Target, an MGS-like domain-containing protein from Negativicutes: MTGFPEIMDGRVKTLHPFVHGGILAVRGNQTHEKALRELKITPIDLVAVNLYPFKETVANPNVTLAEAVEQIDIGGPAMIRAAAKNFKFVTVITNPVRYAEIAEKIQKDGAVDGMTRMRLAHEAFAHTADYDSAINAYLAGQLEK

Starting design, a 65-residue minibinder: GRLVTVRPRARNVEGREVVYRFEIDEDDPRAIEELFGLAELARRLEDYASPVDFPSPRAVVFRLR

Modelled complex:
């Protein structure tokens, strides 16, 4: 998709304008559609993301700070938040329980309705807020040591 | 972790094969379930969506037809 190599030991691979341009483009906006065409960016309609498992990692009392930090997903939350921001056009799935329901809607209707996209966007922002809350709580505990 | 390769039957919008490379911890049953969930989502959408060639080991991305 991007043609840019993974760098920084894979920490930077989805943090790229082609990824986020495809997610964030406002459909029907002539400036945005011109940018997509000129840069050959594929518009994205559906994003399903599973974050690196931070909560599970820090539930292990033997985990080191370095190990916990390496499980902090940056690109995943960025994609989730971009897709959720653009819910007028983009379907975002952060809970695998939703996969079958959403697949059925696409199979039946060819699309996901706007109310469902808004509900998924709300769930996605709740998911990233919870993820950041877990990271914050972990670091607060490290500061108390 | 182990890399697991998934090749959707559907081609992308440019007509190219898409290859997903997921990283999983083989000893974590939740990670295995999540991988099967993503692969099954891609399979169910084969006739309705074009997969996007995407560098994440933990996401699938689609253009609807």
């Amino acid at each position: 998709m991007t043609g840019f190599p993974e760098i920084m030991d894979g920490r930077v691979k989805t943090l790229h304008p082609f990824v986020h341009g495809g997610i964030l483009a406002v459909r029907g906006n002539q400036t945005h559609e011109k940018a997509l065409r000129e840069l050959k960016i594929t518009p994205i309609d559906l994003v399903a993301v599973n974050l690196y498992p931070f909560k599970e990692t820090v539930a292990n009392p033997n985990v080191t700070l370095a190990e916990a930090v390496e499980q902090i997903d940056i690109g995943g939350p960025a994609m989730i938040r971009a897709a959720a921001k653009n819910f007028k056009f983009v379907t975002v799935i952060t809970n695998p329980v939703r996969y079958a329901e959403i697949a059925e809607k696409i199979q039946k209707d060819g699309a996901v309705d706007g109310m469902t996209r808004m509900r998924l966007a709300h769930e996605a922002f709740a998911h990233t807020a919870d993820y950041d809350s877990a990271i914050n709580a972990y670091l607060a505990g490290q500061l108390e040591k | 972790g182990r890399l697991v390769t998934v090749r959707p039957r559907a081609r992308n919008v440019e007509g190219r094969e898409v290859v997903y490379r997921f990283e999983i911890d083989e000893d974590d049953p939740r990670a295995i379930e999540e991988l099967f969930g993503l692969a099954e989502l891609a399979r169910r959408l084969e006739d309705y969506a074009s997969p996007v060639d995407f560098p994440s080991p933990r996401a699938v991305v689609f253009r609807l037809r």

All structures and binding effects reported here were predicted by computation, and none is an experimental result.

The site had three parts. The binder's last strand (V60 to L64) paired through backbone hydrogen bonds with the target strand around D45 to A48. The binder's helix lay across target Y99, A103, I106 and Q107 and reached toward N50 and E56. The binder segment from V52 to P57 met target M1, K13, T14, V19 and M79. Each mutant was built on the running best, initially the starting design, and compared with it. All substitutions were in the binder.

L41→Q + L45→Y ranked far worse, and the mutant was dropped. These helix leucines had rested on the target helix, L41 on Y99 and L45 on A103 and I106. No reliable bound arrangement was found for the mutant. A polar amide and a bulky phenol may both have suited this nonpolar surface poorly.

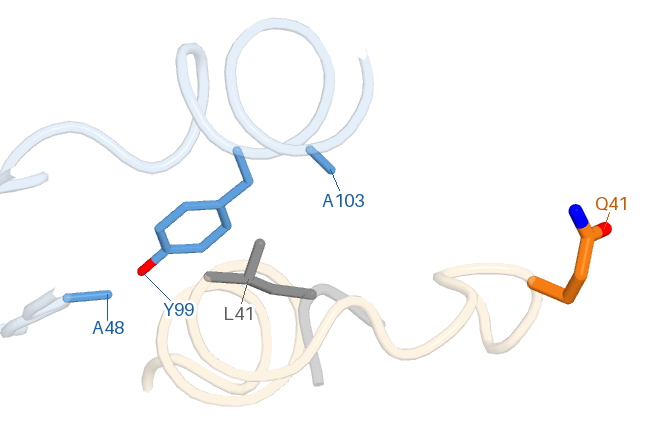
L41→Q overlaid on the earlier design's pose near target A48, Y99 and A103, with the old side chain gray, the new one orange and target residues blue. In every panel, a dashed line is a polar contact in that particular model; a bond that most other predictions lack is treated as absent in the text.

L38→Q + V52→Y was predicted to weaken binding greatly and was not kept. Binder L38 in the helix had touched target Y99, and binder V52 in a strand had touched target M1. The mutant could not be placed with confidence, so either lost hydrophobic contact at 38 or crowding at 52 could have been responsible.

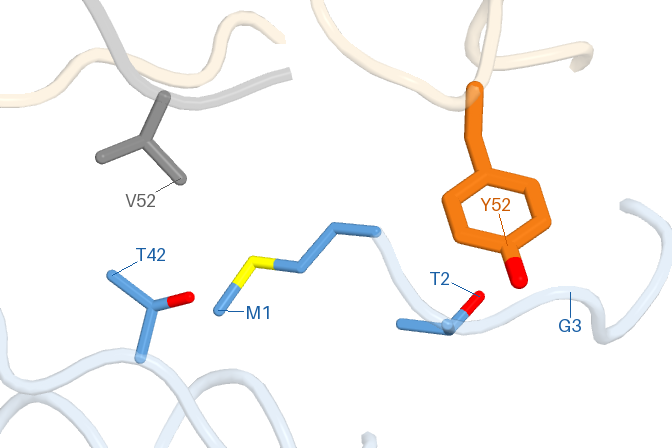
V52→Y overlaid on the earlier design's pose near target M1, T2, G3 and T42.

With E33→R + P55→L, computed binding went up, and the mutant became the running best. Binder position 33, in the helix, had no lasting target contact in either form. Strand residue P55 had leaned on target K13, whereas leucine formed a backbone hydrogen bond to K13 and reached T14, V19 and M79. The neighboring binder F54 gave up target M1, V19 and M79. Leucine has the backbone NH that proline lacks and a longer nonpolar side chain, making it the likelier contributor, though it was not tested alone.

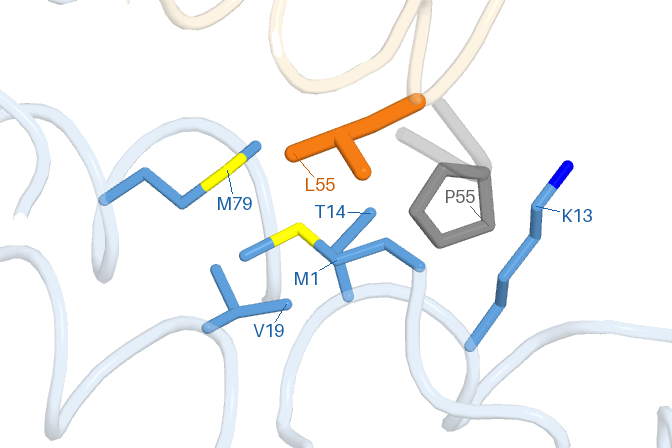
P55→L with target M1, K13, T14, V19 and M79.

R30→E + R44→Q left predicted binding about unchanged, and the running best stood. In the binder helix, R30 lost its contact with target P53, and its salt bridge to target E56 gave way to a pairing of like charges. Binder Q44 lost target A100 but kept A103 and the backbone hydrogen bond to Q107. The salt bridge therefore appeared dispensable, unless the other substitution offset its loss.

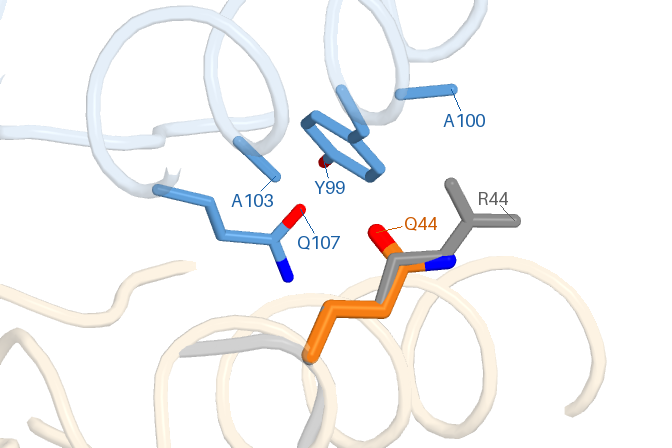
R44→Q with target Y99, A100, A103 and Q107.

R30→N + L38→D ranked far worse and was discarded. No dependable complex was obtained. Binder R30 had engaged target P53 and E56, and binder L38 had lain against target A48 and Y99. Since position 30 had just tolerated a charge reversal, the more plausible cause was a carboxylate placed on that nonpolar patch.

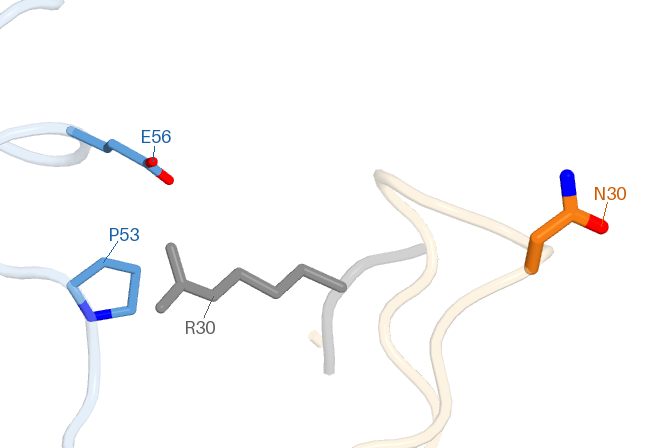
R30→N overlaid on the earlier design's pose near target P53 and E56.

E34→T + L45→F was expected to hurt binding and was not retained. Both helix positions gained partners: binder T34 added target Y52 to N50, and binder F45 added target L46 to A103 and I106. Elsewhere, binder R58 gained a salt bridge to target D73 but lost its side-chain contact with N50. The contacts did not clearly explain the decline, although the larger ring may have shifted the helix.

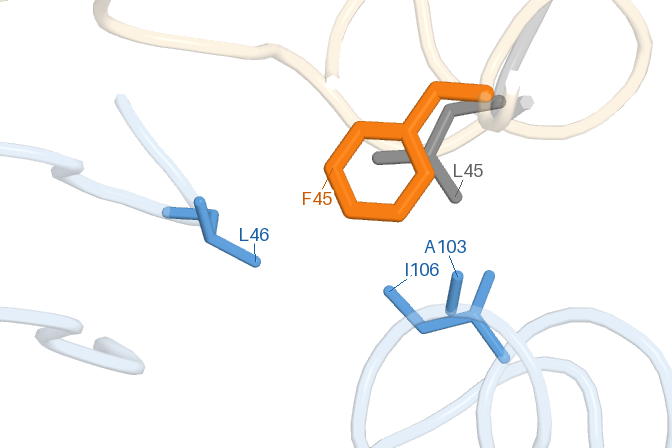
L45→F with target L46, A103 and I106.

E34→L + L64→V ranked about the same, so the running best was unchanged. Binder L34 touched target N50 as the glutamate had. At the end of the paired strand, binder V64 preserved the backbone hydrogen bond to target D45 and the contacts with D45 and I106. Neither position seemed to depend on its original side chain.

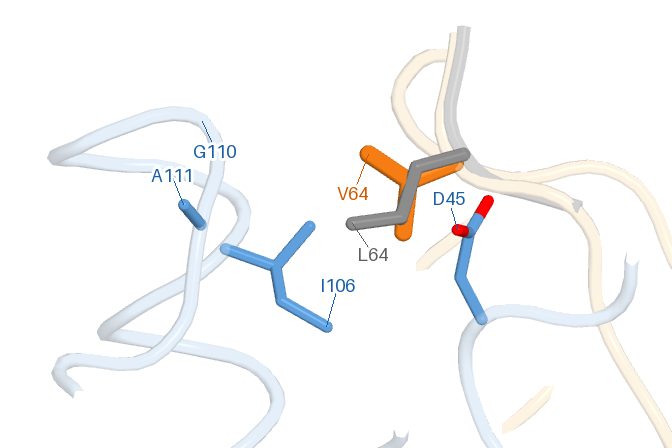
L64→V with target D45, I106, G110 and A111.

Computed binding went down with D53→V + L55→I, which was set aside. Binder D53 had touched target M1 and hydrogen-bonded to its backbone, while valine met target T42 and I44 instead. Binder I55 held none of leucine's contacts with target K13, T14, V19 or M79. Isoleucine branches closer to the backbone, so shape may have mattered as much as hydrophobicity, though the substitution at 53 could also have displaced the strand.

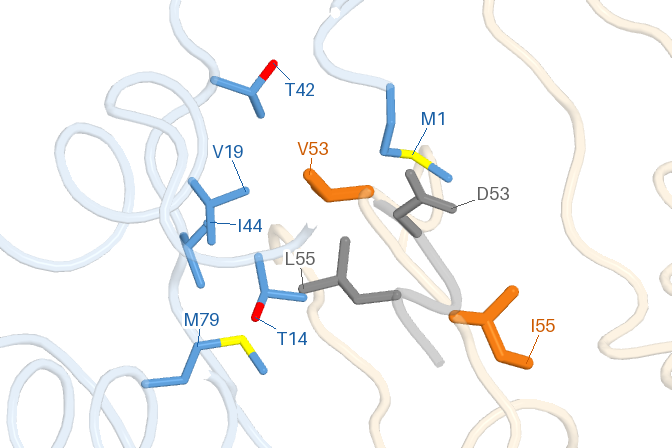
D53→V + L55→I with target M1, T14, V19, T42, I44 and M79.

L41→F + R44→E was predicted to strengthen binding and became the running best. Binder L41 had reached only target Y99, but phenylalanine also met L46, I93 and A103, spanning the target's strands and helix. Binder E44 kept the backbone hydrogen bond to target Q107 and lost A100 and A103. Fuller occupation of a hydrophobic pocket by the ring was the most likely source of the gain.

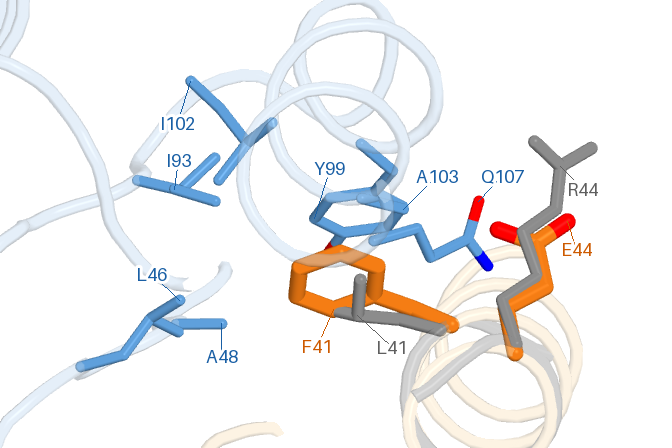
L41→F + R44→E with target L46, A48, I93, Y99, I102, A103 and Q107.

F41→W + D53→S was expected to be a much weaker binder and was rejected. The contacts of binder F41 with its pocket and of binder D53 with target M1 could no longer be assessed, because the mutant had no convincing placement. Tryptophan may have been too large for the pocket, but a cost from the serine was not excluded.

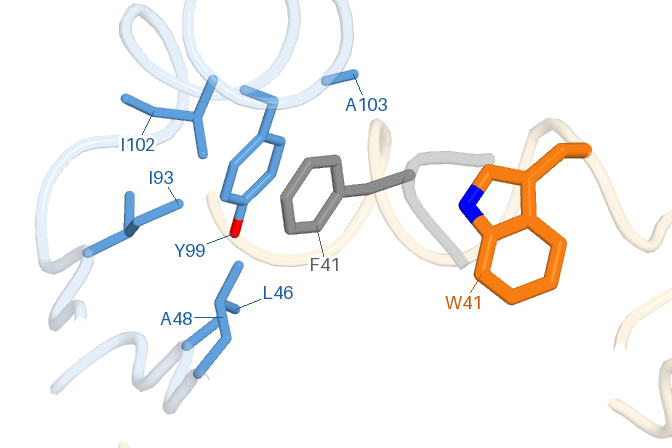
F41→W overlaid on the earlier design's pose near target L46, A48, I93, Y99, I102 and A103.

E17→V + E44→R ranked better and was carried forward as the running best. The restored binder R44 regained target A103 and added a side-chain hydrogen bond to Q107 alongside the backbone one. Its long side chain probably suited this edge of the target helix better than glutamate. Binder position 17, in another strand, made no persistent target contact before or after, so any contribution from valine was presumably indirect.

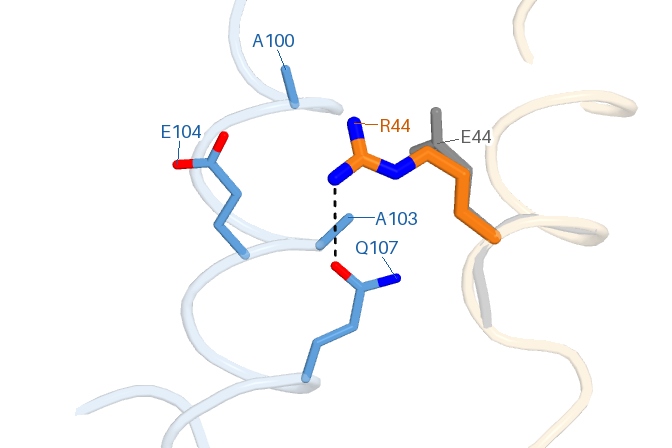
E44→R with target A100, A103, E104 and Q107.

L45→I + V60→A lowered computed binding and was not adopted. Binder I45 still met target A103 and I106, and binder A60 still paired with the backbone of target A48. Farther away, binder L55 lost target V19. The local contacts offered no explanation, but isoleucine is less favorable than leucine in a helix, and alanine less favorable than valine in a strand.

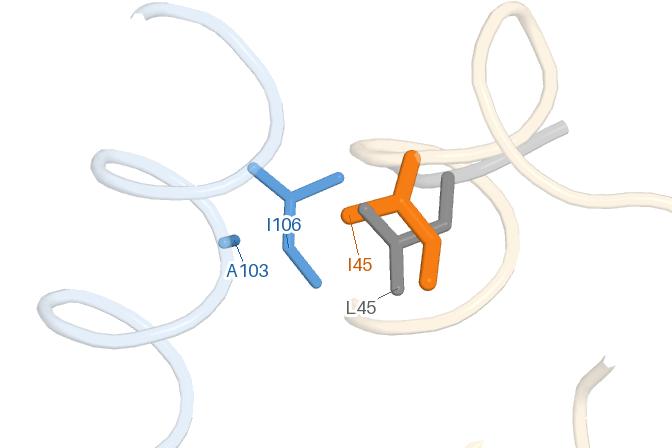
L45→I with target A103 and I106.

Y48→H + F62→L was expected to be a weaker binder, and the running best remained. Binder H48, in the loop after the helix, stayed against target I106 and Q107. Binder L62 kept the backbone pairing with target D45 and L46 and the side-chain contact with L46. With the partners unchanged, the smaller side chains may simply have covered less nonpolar surface.

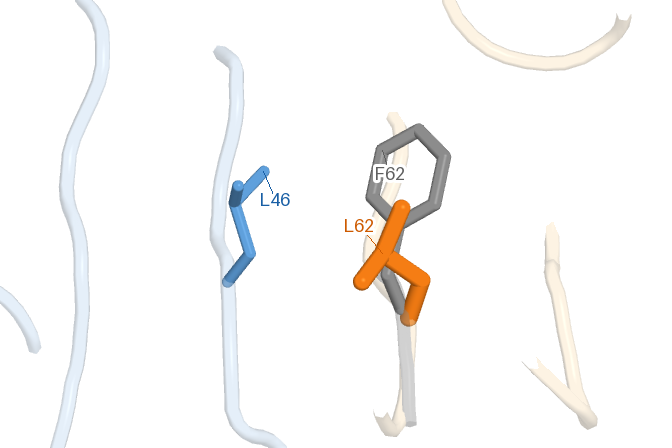
F62→L with target L46.

S56→Y + R58→F was predicted to weaken binding sharply and was dropped. Binder position 56, in a strand, only grazed target K13 as either residue. In the following loop, binder F58 kept the backbone hydrogen bond with target N50, but its side chain lay against N50, whereas arginine had met Y52. Binder L55 and V61 both lost target M1, suggesting that the added rings disturbed the surrounding segment.

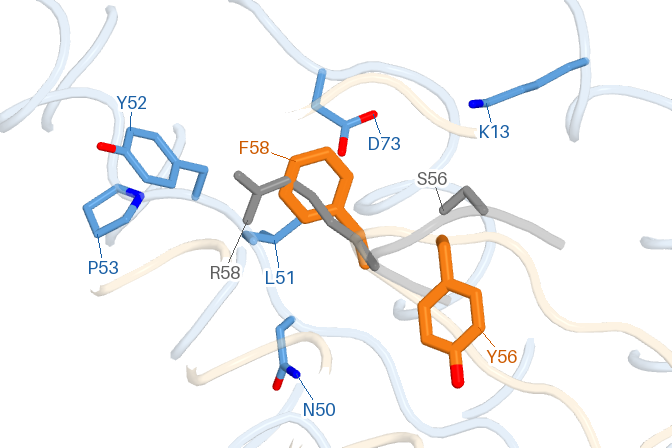
S56→Y + R58→F with target K13, N50, L51, Y52, P53 and D73.

F41→M + P51→E ranked worse and was not kept. Binder M41 retained target I93 and Y99 and reached I102, but lost L46 and A103. Binder E51, in a strand, added a hydrogen bond to target T42, which the proline had only touched. Flexible methionine probably filled the pocket less well than phenylalanine, although removing the proline may also have carried a cost.

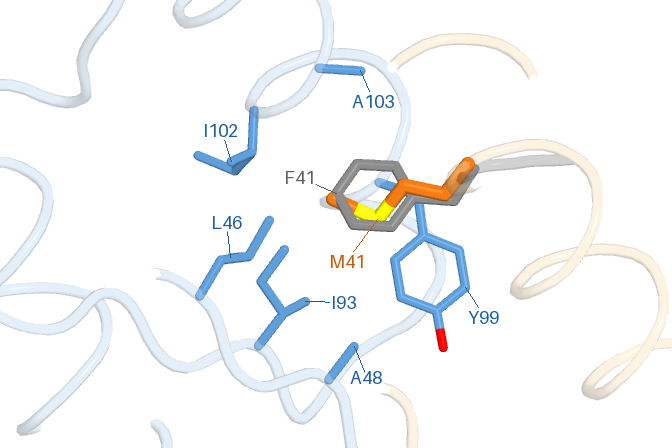
F41→M with target L46, A48, I93, Y99, I102 and A103.

With S56→D + F62→L, computed binding went down steeply, and the mutant was discarded. Binder D56 brushed target T14 instead of K13, while L62 again held its strand contacts. The binder helix lost contact with target P53 and N50, and binder D28 came near the like-charged target E56. The decline exceeded that of the earlier mutant carrying F62→L, which cast suspicion on the aspartate despite its slight contact.

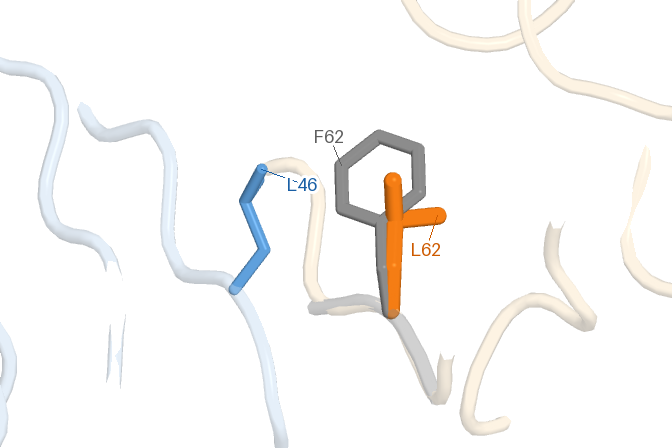
F62→L with target L46.

A59→V + F62→Y was expected to hurt binding considerably and was rejected. In the paired strand, binder V59 added target V49 to the existing contact with M79, and binder Y62 kept phenylalanine's partners. The contacts did not account for so large a loss. Valine may have crowded the strand, or the tyrosine hydroxyl may have lacked a partner beside target L46.

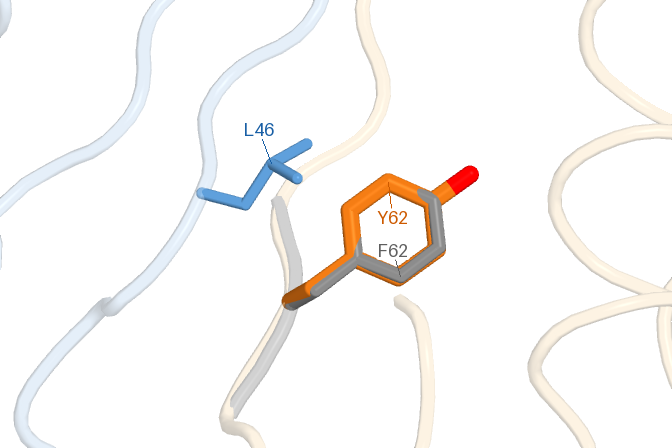
F62→Y with target L46.

R58→Y + A59→V also ranked far worse and did not replace the running best. Binder Y58 kept the backbone hydrogen bond with target N50 but lost Y52, and binder V59 again touched target V49 and M79. An aromatic residue at 58 and valine at 59 had each now recurred in large predicted losses, though neither was isolated.

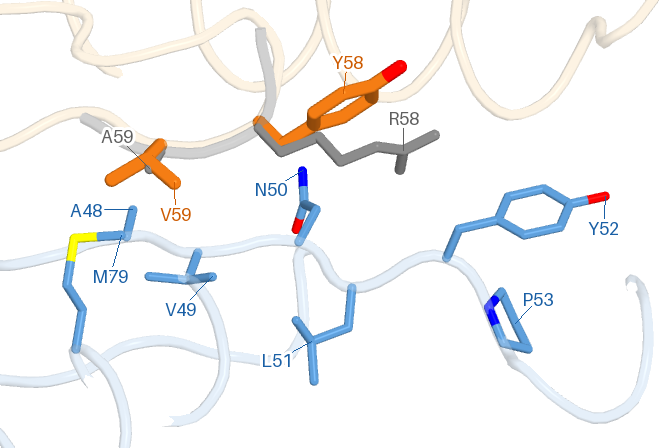
R58→Y + A59→V with target A48, V49, N50, L51, Y52, P53 and M79.

L38→W + R63→V was predicted to weaken binding substantially and was not retained. Binder W38 touched only target Y99, as leucine had. Binder R63, in the paired strand, had lain along target T42 and P43 and formed a salt bridge with D45, whereas valine scarcely reached them. Relief from the nearby positive charge of target R27 apparently did not compensate. Binder L55 also lost target M1 and V19, so the disturbance may have spread.

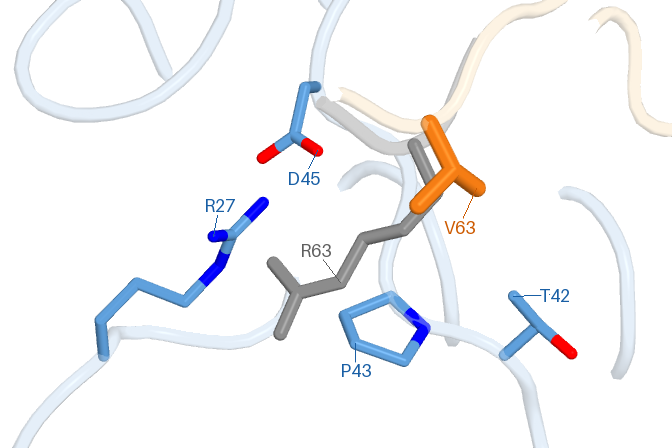
R63→V with target R27, T42, P43 and D45.

The overall best design carried E17→V + E33→R + L41→F + P55→L, with R44 restored. It ranked far better than the starting design, and its interface was predicted with confidence.

Final design: GRLVTVRPRARNVEGRVVVYRFEIDEDDPRAIRELFGLAEFARRLEDYASPVDFLSPRAVVFRLR

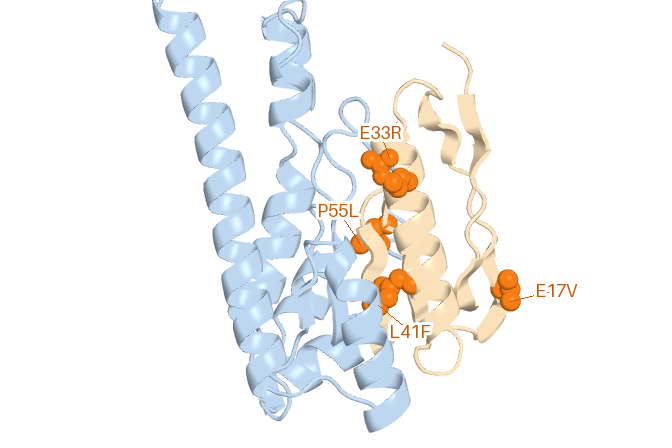
The final complex, with the target pale blue, the binder pale orange and the side chains that differ from the start as orange spheres.

Because substitutions were made in pairs, preferences at single positions remained inferences. The predictions favored a binder strand paired with target D45 to N50, with small A59 beside target M79, V60 in the strand, F62 on target L46 and R63 reaching target D45. On the binder helix, they favored phenylalanine at 41 in the pocket of target L46, I93, Y99 and A103, leucines at 38 and 45, and arginine or possibly glutamine at 44 beside target Q107, followed by Y48 in the loop. Leucine was preferred at binder 55 against target M1, T14 and V19, together with serine at 56 and arginine at 58 against target Y52. Binder positions 30, 34 and 64 appeared more tolerant.

The predictions argued against polar residues at binder 38 and 41, tryptophan at either, aromatic residues at 45 and 58, isoleucine at 45 and 55, and valine at 59. They also disfavored the replacements tried for binder D53, S56, F62 and R63. Overall, they favored nonpolar side chains matched in size and shape to the target surface, since extra bulk or additional contacts alone often failed to improve computed binding.